Mutating a minibinder against a TetR/AcrR family regulator

The target is a TetR/AcrR family transcriptional regulator C-terminal domain-containing protein from Nocardiopsis alba.

Target sequence: MTGPAPERSREQLTTAAIEPAALAGRAKEVHLRHPWLLDLPTEPAVGPRGMDYLERALRALEPTSLPEASRLEIIGLVNGLVTLFARTELQRRNTPDGPGRARTSHLDTTTEERHPLIAAALAASPGTEASQDTHVLFERMVRRVLTGLIELP

Starting binder sequence: PDEISENYKFVRHRSYNSDGKKYEVYTYYNDDDEDDPQYKFESNDDGILTKDEIKDLFDEFYEEVLDEL

A model of the two together, with the target as the first chain:
């Protein structure tokens, strides 16, 4: 086992994640405008624009020097994150008084003794305080995931 | 457009709003072949989506993703 190589700096790895994360963020926002697509299969219906998207995603990861198979795996995982977060956001929008209601959350009162880590996590992330665009939070999360996937091939 | 085939079982209905229009998707699965689902839109009784129609919908999606920025 060779020691850690200085071949790629943290800055280079972080930069390599910027475009793929932006692409993922755009895909999530377009899913929110066309939510019915989340219920339809993608695999049997790849057309020329889907191939263009895949080509661009593969090109965005080209500076990593990862093998194409590894880049495809990363793209597949990121696409999974896109659809997961789009579905979650749509479910939240369709739930009028969902579990994001603060102050008297059932989890605050019933889990503290048996599930203290859950209680602490919910207390640290109040559902009504964040006015930030979920798009920005999603892109940041994807950049962090991509950096880890690229760093640890 | 053909009706949902016999031996297909209704699994899911979802309703969506986009640009002031409402879209409804019905998903059916074949108990004998889980790799061959059928989908029906119900905004104006559009019938069962073909593979080519699904492909076109996703091409519009990807075109929008690529052009937005």
């Amino acid at each position: 086992m060779t020691g850690p190589a200085p071949e790629r700096s943290r800055e280079q790895l972080t930069t390599a994640a910027i475009e793929p994360a932006a692409l993922a963020g755009r895909a999530k926002e377009v899913h929110l405008r066309h939510p019915w697509l989340l219920d339809l299969p993608t695999e049997p219906a790849v057309g020329p624009r889907g191939m263009d998207y895949l080509e661009r995603a593969l090109r965005a990861l080209e500076p990593t020097s990862l093998p194409e198979a590894s880049r495809l795996e990363i793209i597949g995982l990121v696409n999974g994150l896109v659809t997961l977060f789009a579905r979650t956001e749509l479910q939240r929008r369709n739930t009028p008084d969902g579990p994001g209601r603060a102050r008297t959350s059932h989890l605050d009162t019933t889990t503290e003794e048996r599930h203290p880590l859950i209680a602490a996590a919910l207390a640290a992330s109040p559902g009504t305080e964040a006015s930030q665009d979920t798009h920005v939070l999603f892109e940041r999360m994807v950049r962090r995931v991509l950096t880890g996937l690229i760093e640890l091939p | 457009p053909d009706e949902i085939s016999e031996n297909y079982k209704f699994v899911r209905h979802r309703s969506y709003n986009s640009d002031g229009k409402k879209y409804e998707v019905y998903t059916y699965y074949n108990d004998d072949d889980e790799d061959d689902p059928q989908y029906k839109f119900e905004s104006n009784d559009d019938g069962i989506l073909t593979k080519d129609e699904i492909k076109d919908l996703f091409d519009e999606f990807y075109e929008e993703v690529l052009d937005e920025l």

All structures and binding effects here are model predictions, so experiments might show something different.

1. Q: What do T50S in a binder loop and F58W and F61Y in its helix do? A: They are predicted to be beneficial, and this becomes the working design. W58 keeps target L37 and T42, trades L40 for H31, and hydrogen-bonds to the P41 backbone. Y61 retains the packing on target A27, V30, H31 and L37 and bonds to the A27 backbone. Rings that also donate hydrogen bonds probably suit this surface, though their separate contributions are unknown. Position 50 makes no lasting contact either way.

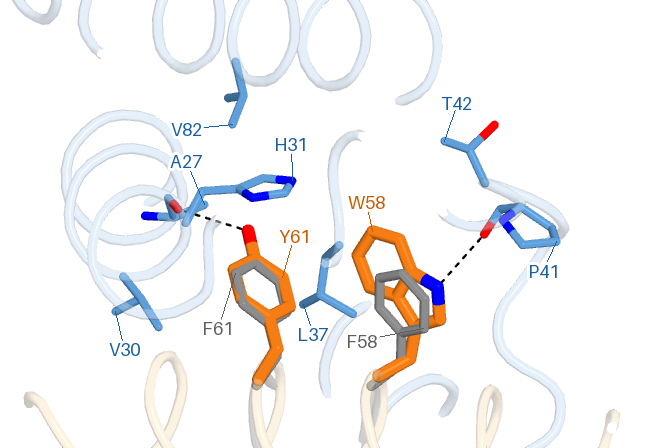
F61Y and F58W near target A27, H31, L37 and P41, with old side chains gray, new ones orange and target residues blue. Only one of the repeated predictions is pictured each time, with dashes for its possible hydrogen bonds; the text counts only contacts that most of the models share.

2. Q: What happens with E63D, E64M and L66W, all in the binder's helix? A: The predicted loss is large. E63 lay against target R49, E64 paired with R33 and H34, and L66 rested on D52, Y53 and R56. Methionine cannot form E64's salt bridge and tryptophan may crowd the leucine's site, but the variant cannot be placed reliably enough to tell.

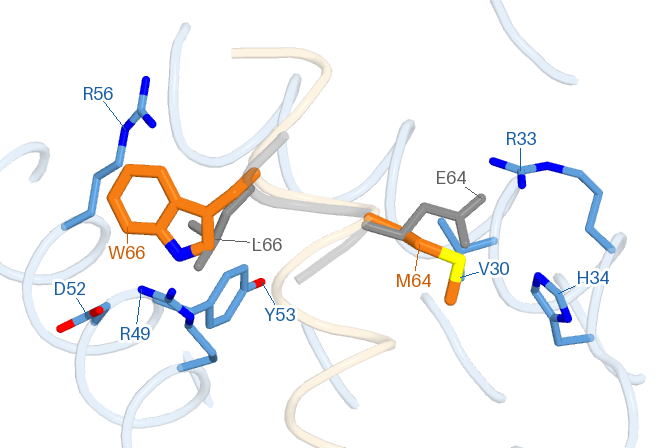
L66W and E64M near target R33, H34, D52, Y53 and R56.

3. Q: How do Y23I in the second strand and E68D in the tail fare? A: They are predicted to be neutral and are not kept. Isoleucine covers target W36 as tyrosine did, suggesting that a ring is not essential here. D68 gives up a salt bridge to target R33 and leans on R26, so that bridge may be dispensable.

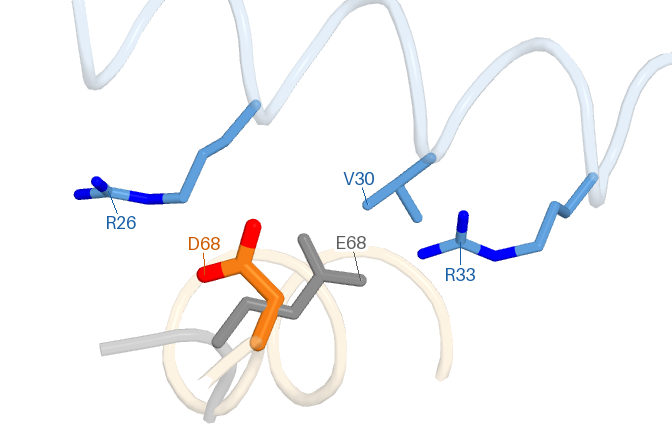
E68D beside target R26, V30 and R33.

4. Q: What about Y16R in the first strand, with Y61K and E64D in the helix? A: The variant ranks far lower. Its position on the target is uncertain, leaving the new contacts unknown. Charged side chains are probably poor substitutes for Y16 against target P35 and W36, and for Y61 against A27, V30 and L37. The shorter D64 may also struggle to reach target R33.

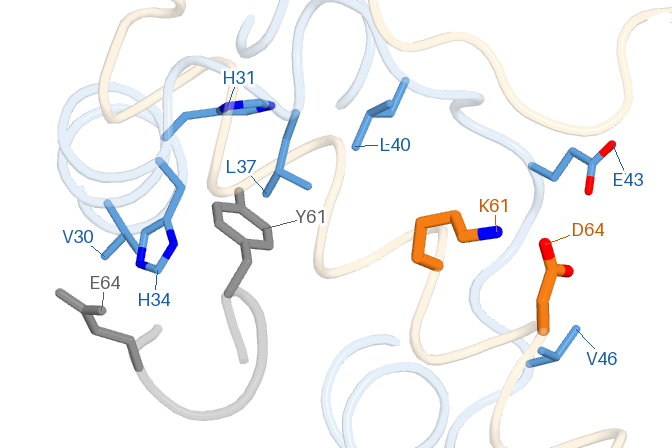
Y61K and E64D, laid onto the earlier design's pose, near target V30, H31, H34 and L37.

5. Q: What follows from the strand mutations R14Y and Y23W, plus E68Q in the tail? A: The modelled interaction gets much weaker. Y14 still touches target D39 but lacks arginine's charge for a salt bridge, and binder R12 loses its bridge there too. Positions 23 and 16 both come away from target W36, while Q68 replaces a salt bridge to R33 with a hydrogen bond. The loosened strand contacts are a likely cause.

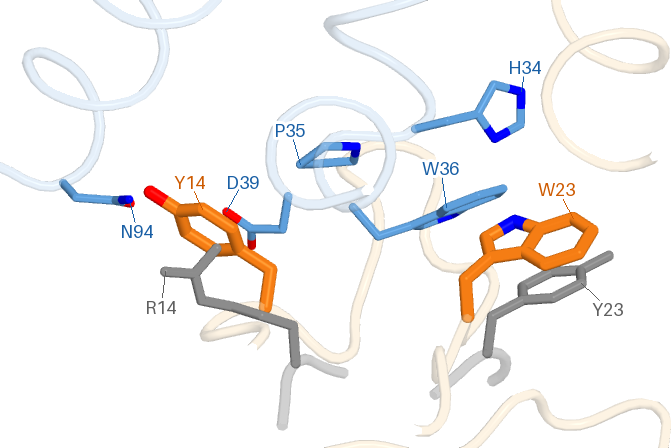
R14Y and Y23W near target P35, W36 and D39, with the old binder laid onto the new pose.

6. Q: How does the binder respond to Y62N in the helix and E68K in the tail? A: The pair is predicted to be strongly deleterious. N62 keeps target R49 and G50 but loses Y53, which the larger aromatic ring reached. K68 cannot pair with the positive target R33 and lies against R26. Since trial 3 tolerates losing that salt bridge, the missing ring is a plausible cause, though the added positive charge may also matter.

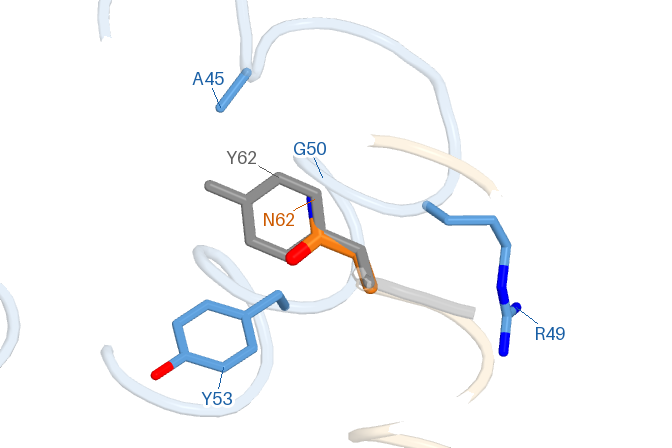
Y62N beside target R49, G50 and Y53.

7. Q: What is the effect of R14K and V25I in the strands, with D19E in the loop between them? A: This is a predicted gain, and all three enter the working design. K14 preserves the salt bridge to target D39 without arginine's close approach to the like-charged R87. The larger I25 keeps target W36 and shifts from D39 to the hydrophobic L40. E19 only grazes target R33, so reduced repulsion and fuller packing seem the likelier explanations.

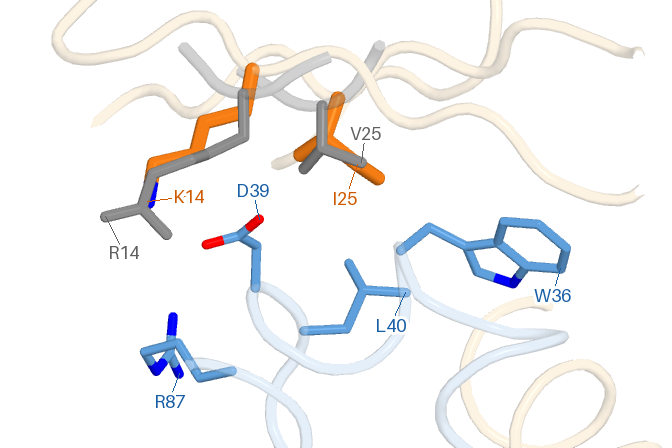
V25I and R14K among target W36, D39, L40 and R87.

8. Q: Where do S18E in the first strand and E64W in the helix lead? A: The design ranks far lower. S18 bonded to the backbone of target R33, whereas E18 bonds to H34 and W36. W64 packs against target V30, H34 and W36 but forfeits glutamate's salt bridge to R33 and hydrogen bond to H34. Binder I25, Y39 and L49 all leave target L40, suggesting that the added bulk disturbs the wider fit.

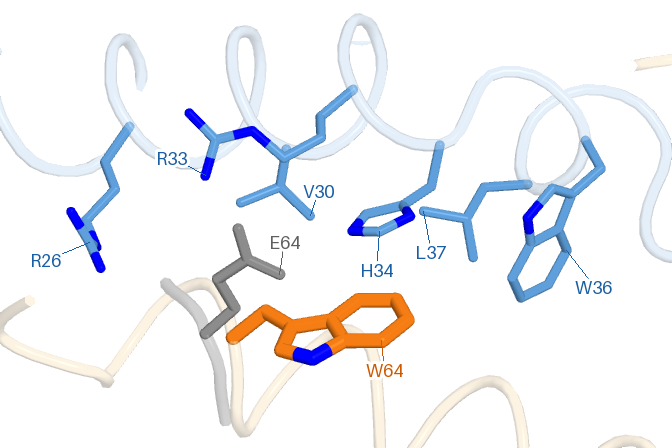
E64W near target V30, R33, H34 and W36.

9. Q: What if the loop takes E19Q and the helix takes Y61F? A: The modelled interaction gets weaker. Position 19 brushes target R33 either way. F61 has the same packing partners as tyrosine but no hydroxyl to bond to the backbone of target A27. That points to a useful hydrogen bond, although the charge removed at position 19 could contribute.

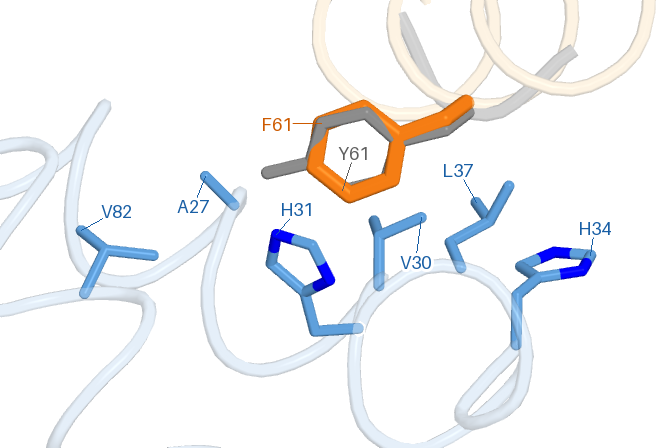
Y61F beside target A27, V30, H31 and L37.

10. Q: What comes of S18A and Y23Q in the strands, with L69V at the binder's end? A: A large predicted loss results. A18 loses serine's bond to the target R33 backbone, positions 18 and 23 both leave W36, and V69 loses leucine's faint contact with L23 and R56. The binder shifts, separating K14 from target D39 and Y16 from P35 and W36. Polar glutamine may be unable to cover W36 as tyrosine and isoleucine do.

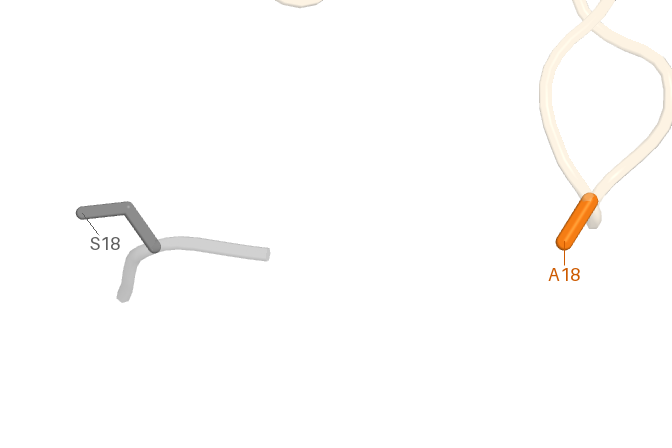
S18A, with the old binder laid onto the new pose and no target residue near enough to draw.

11. Q: How do S15Q in the first strand and S43G in a loop fare? A: The variant ranks higher and becomes the working design. Neither serine had a lasting target contact. G43 has none either, and Q15 only skims target N94, so the contacts do not explain the predicted gain.

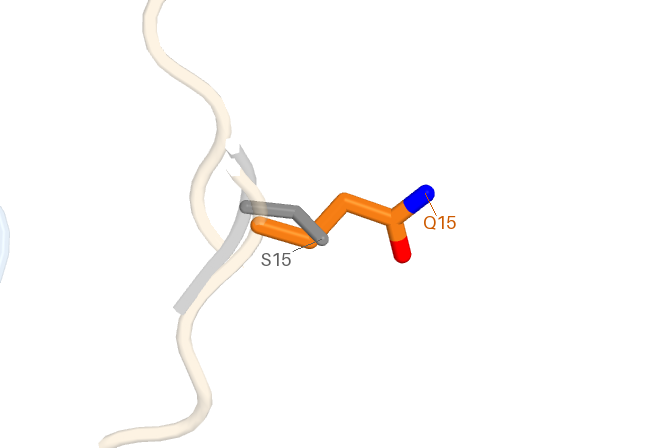
S15Q, with no target residue near enough to draw.

12. Q: What does S18A in the first strand do alongside E60D and E63K in the helix? A: The set is predicted to be deleterious. A18 still meets target P35 but lacks the hydroxyl that bonded to the R33 backbone, and binder Y16 loses its packing on D39. Position 60 stays marginal to target H34, while K63 puts a positive side chain against R49. Either the lost bond or the reversed charge could be responsible.

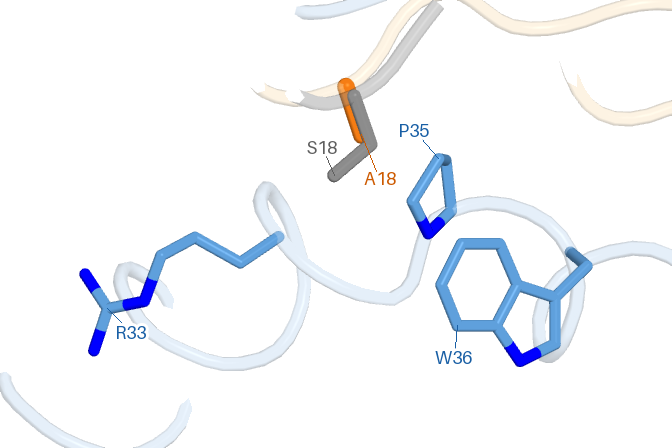
S18A beside target R33, P35 and W36.

13. Q: What happens when E19Q in the loop joins L57I and Y61N in the helix? A: The modelled interaction gets much weaker. N61 bonds to target H34 and keeps V30 and L37, but no longer reaches A27 or H31. Binder L49 also leaves target L40, and binder L66 leaves R56. Positions 19 and 57 had only glancing contacts, so a small polar residue underfilling the tyrosine's site is the likeliest explanation.

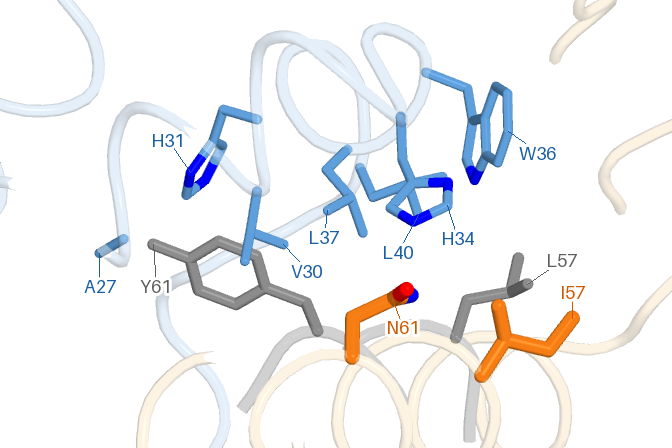
Y61N and L57I near target A27, H31, H34, W36 and L37.

14. Q: What about E19Y in the loop, with W58Y and D59I in the helix? A: The predicted loss is large. Y19 gains a bond to target E29 and packing on L32 and R33. Y58 keeps the bond to the target P41 backbone but loses tryptophan's packing on that proline. Nonpolar I59 gives up aspartate's bonds to the backbone of target R49 and G50. These helix losses probably outweigh the new loop contacts.

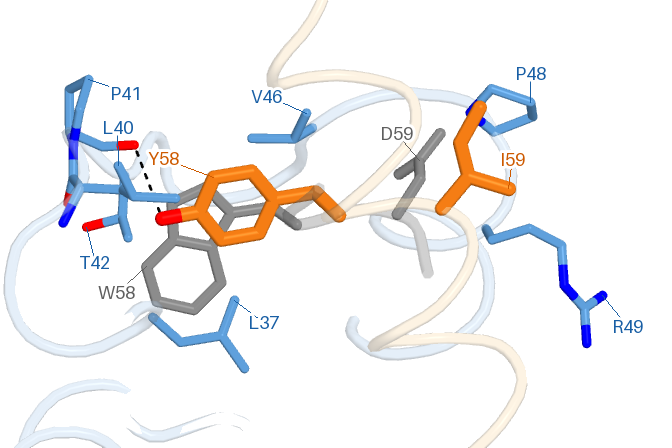
W58Y and D59I near target L37, P41, T42 and R49.

15. Q: What do R12K in the first strand and Y61D in the helix produce? A: They are predicted to be strongly deleterious, and no dependable binding arrangement emerges. R12 scarcely reached target D39, and lysine keeps its charge. Suspicion therefore falls on D61, which offers a short, charged side chain to the largely hydrophobic site around target A27, V30 and L37.

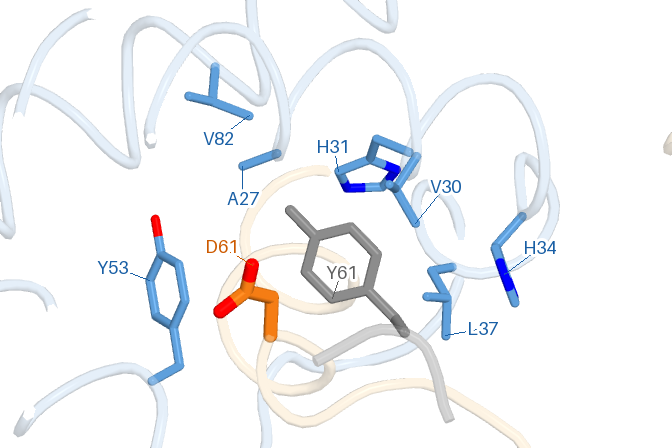
Y61D, laid onto the earlier design's pose, near target A27, V30, H31 and L37.

16. Q: How do R12E in the first strand, E63D in the helix and E68N in the tail compare with the working design? A: Together they rank lower. D63 gains a salt bridge to target R49, N68 gains a faint contact with R26, and E12 loses one with D39. These contacts do not clearly explain the result, though a negative charge near target D39 may be unfavorable.

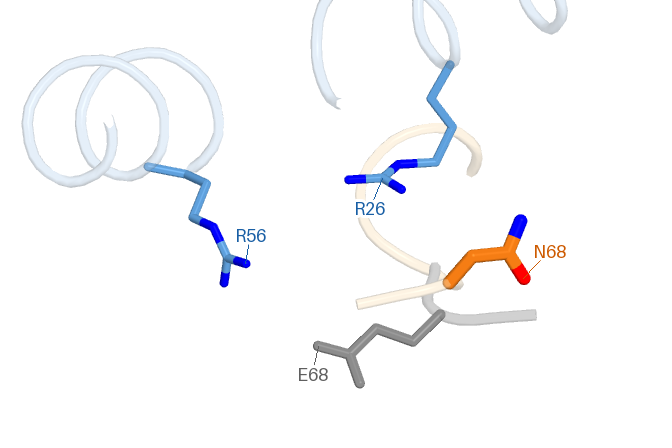
N68 of the E68N mutation beside target R26 and R56.

17. Q: What is the effect of L57V, W58Y and E63K, all in the helix? A: The modelled interaction gets much weaker. Position 57 remains peripheral. Y58 still bonds to the target P41 backbone but exchanges packing on L37, P41 and T42 for L40. K63 brings like charge close to target R49, and binder Y61 loses its bond to A27. The smaller ring and the repulsion may both contribute.

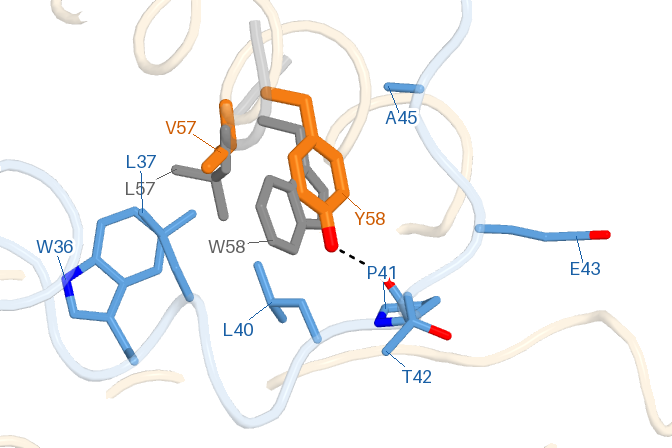
W58Y and L57V near target L37, L40, P41 and T42.

The best design is the working design from trial 11, which ranks far higher than the start and carries R14K, S15Q, D19E, V25I, S43G, T50S, F58W and F61Y.

Final sequence: PDEISENYKFVRHKQYNSEGKKYEIYTYYNDDDEDDPQYKFEGNDDGILSKDEIKDLWDEYYEEVLDEL

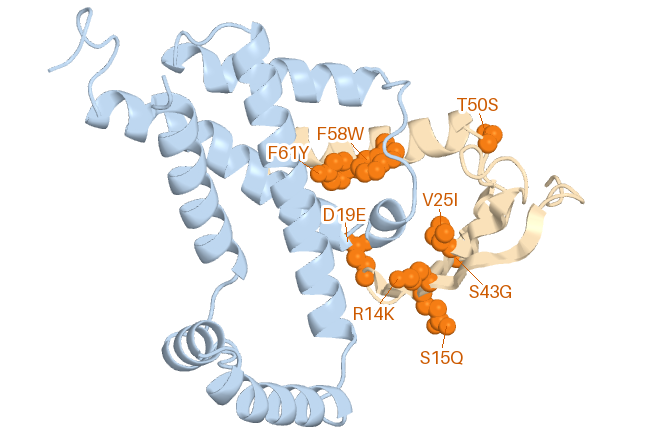
The final complex, with the target pale blue, the binder pale orange and side chains that differ from the start as orange spheres.

On the binder's helix, the predictions favor aromatic side chains that both pack and bond to the target's backbone: tryptophan at 58 for target L37, P41 and T42, and tyrosine at 61 for A27, V30, H31 and L37. Binder Y62, V65 and L66 supply hydrophobic cover for target Y53. Acidic residues suit the neighboring sites, with binder D59 bonding to the backbone of target R49 and G50, and binder E64 pairing with R33 and H34.

On the strands, they favor lysine at 14 beside target D39, a small hydrogen-bonding serine at 18, and aromatic or aliphatic side chains at 16, 23, 25, 39 and 41 over target P35, W36, L40 and P41. They disfavor small polar or charged replacements for Y61, asparagine at 62, tyrosine at 58, hydrophobic residues at 59 or 64, lysine at 63, and tryptophan or glutamine at 23. Because every trial combines mutations, each preference for a single position remains an inference.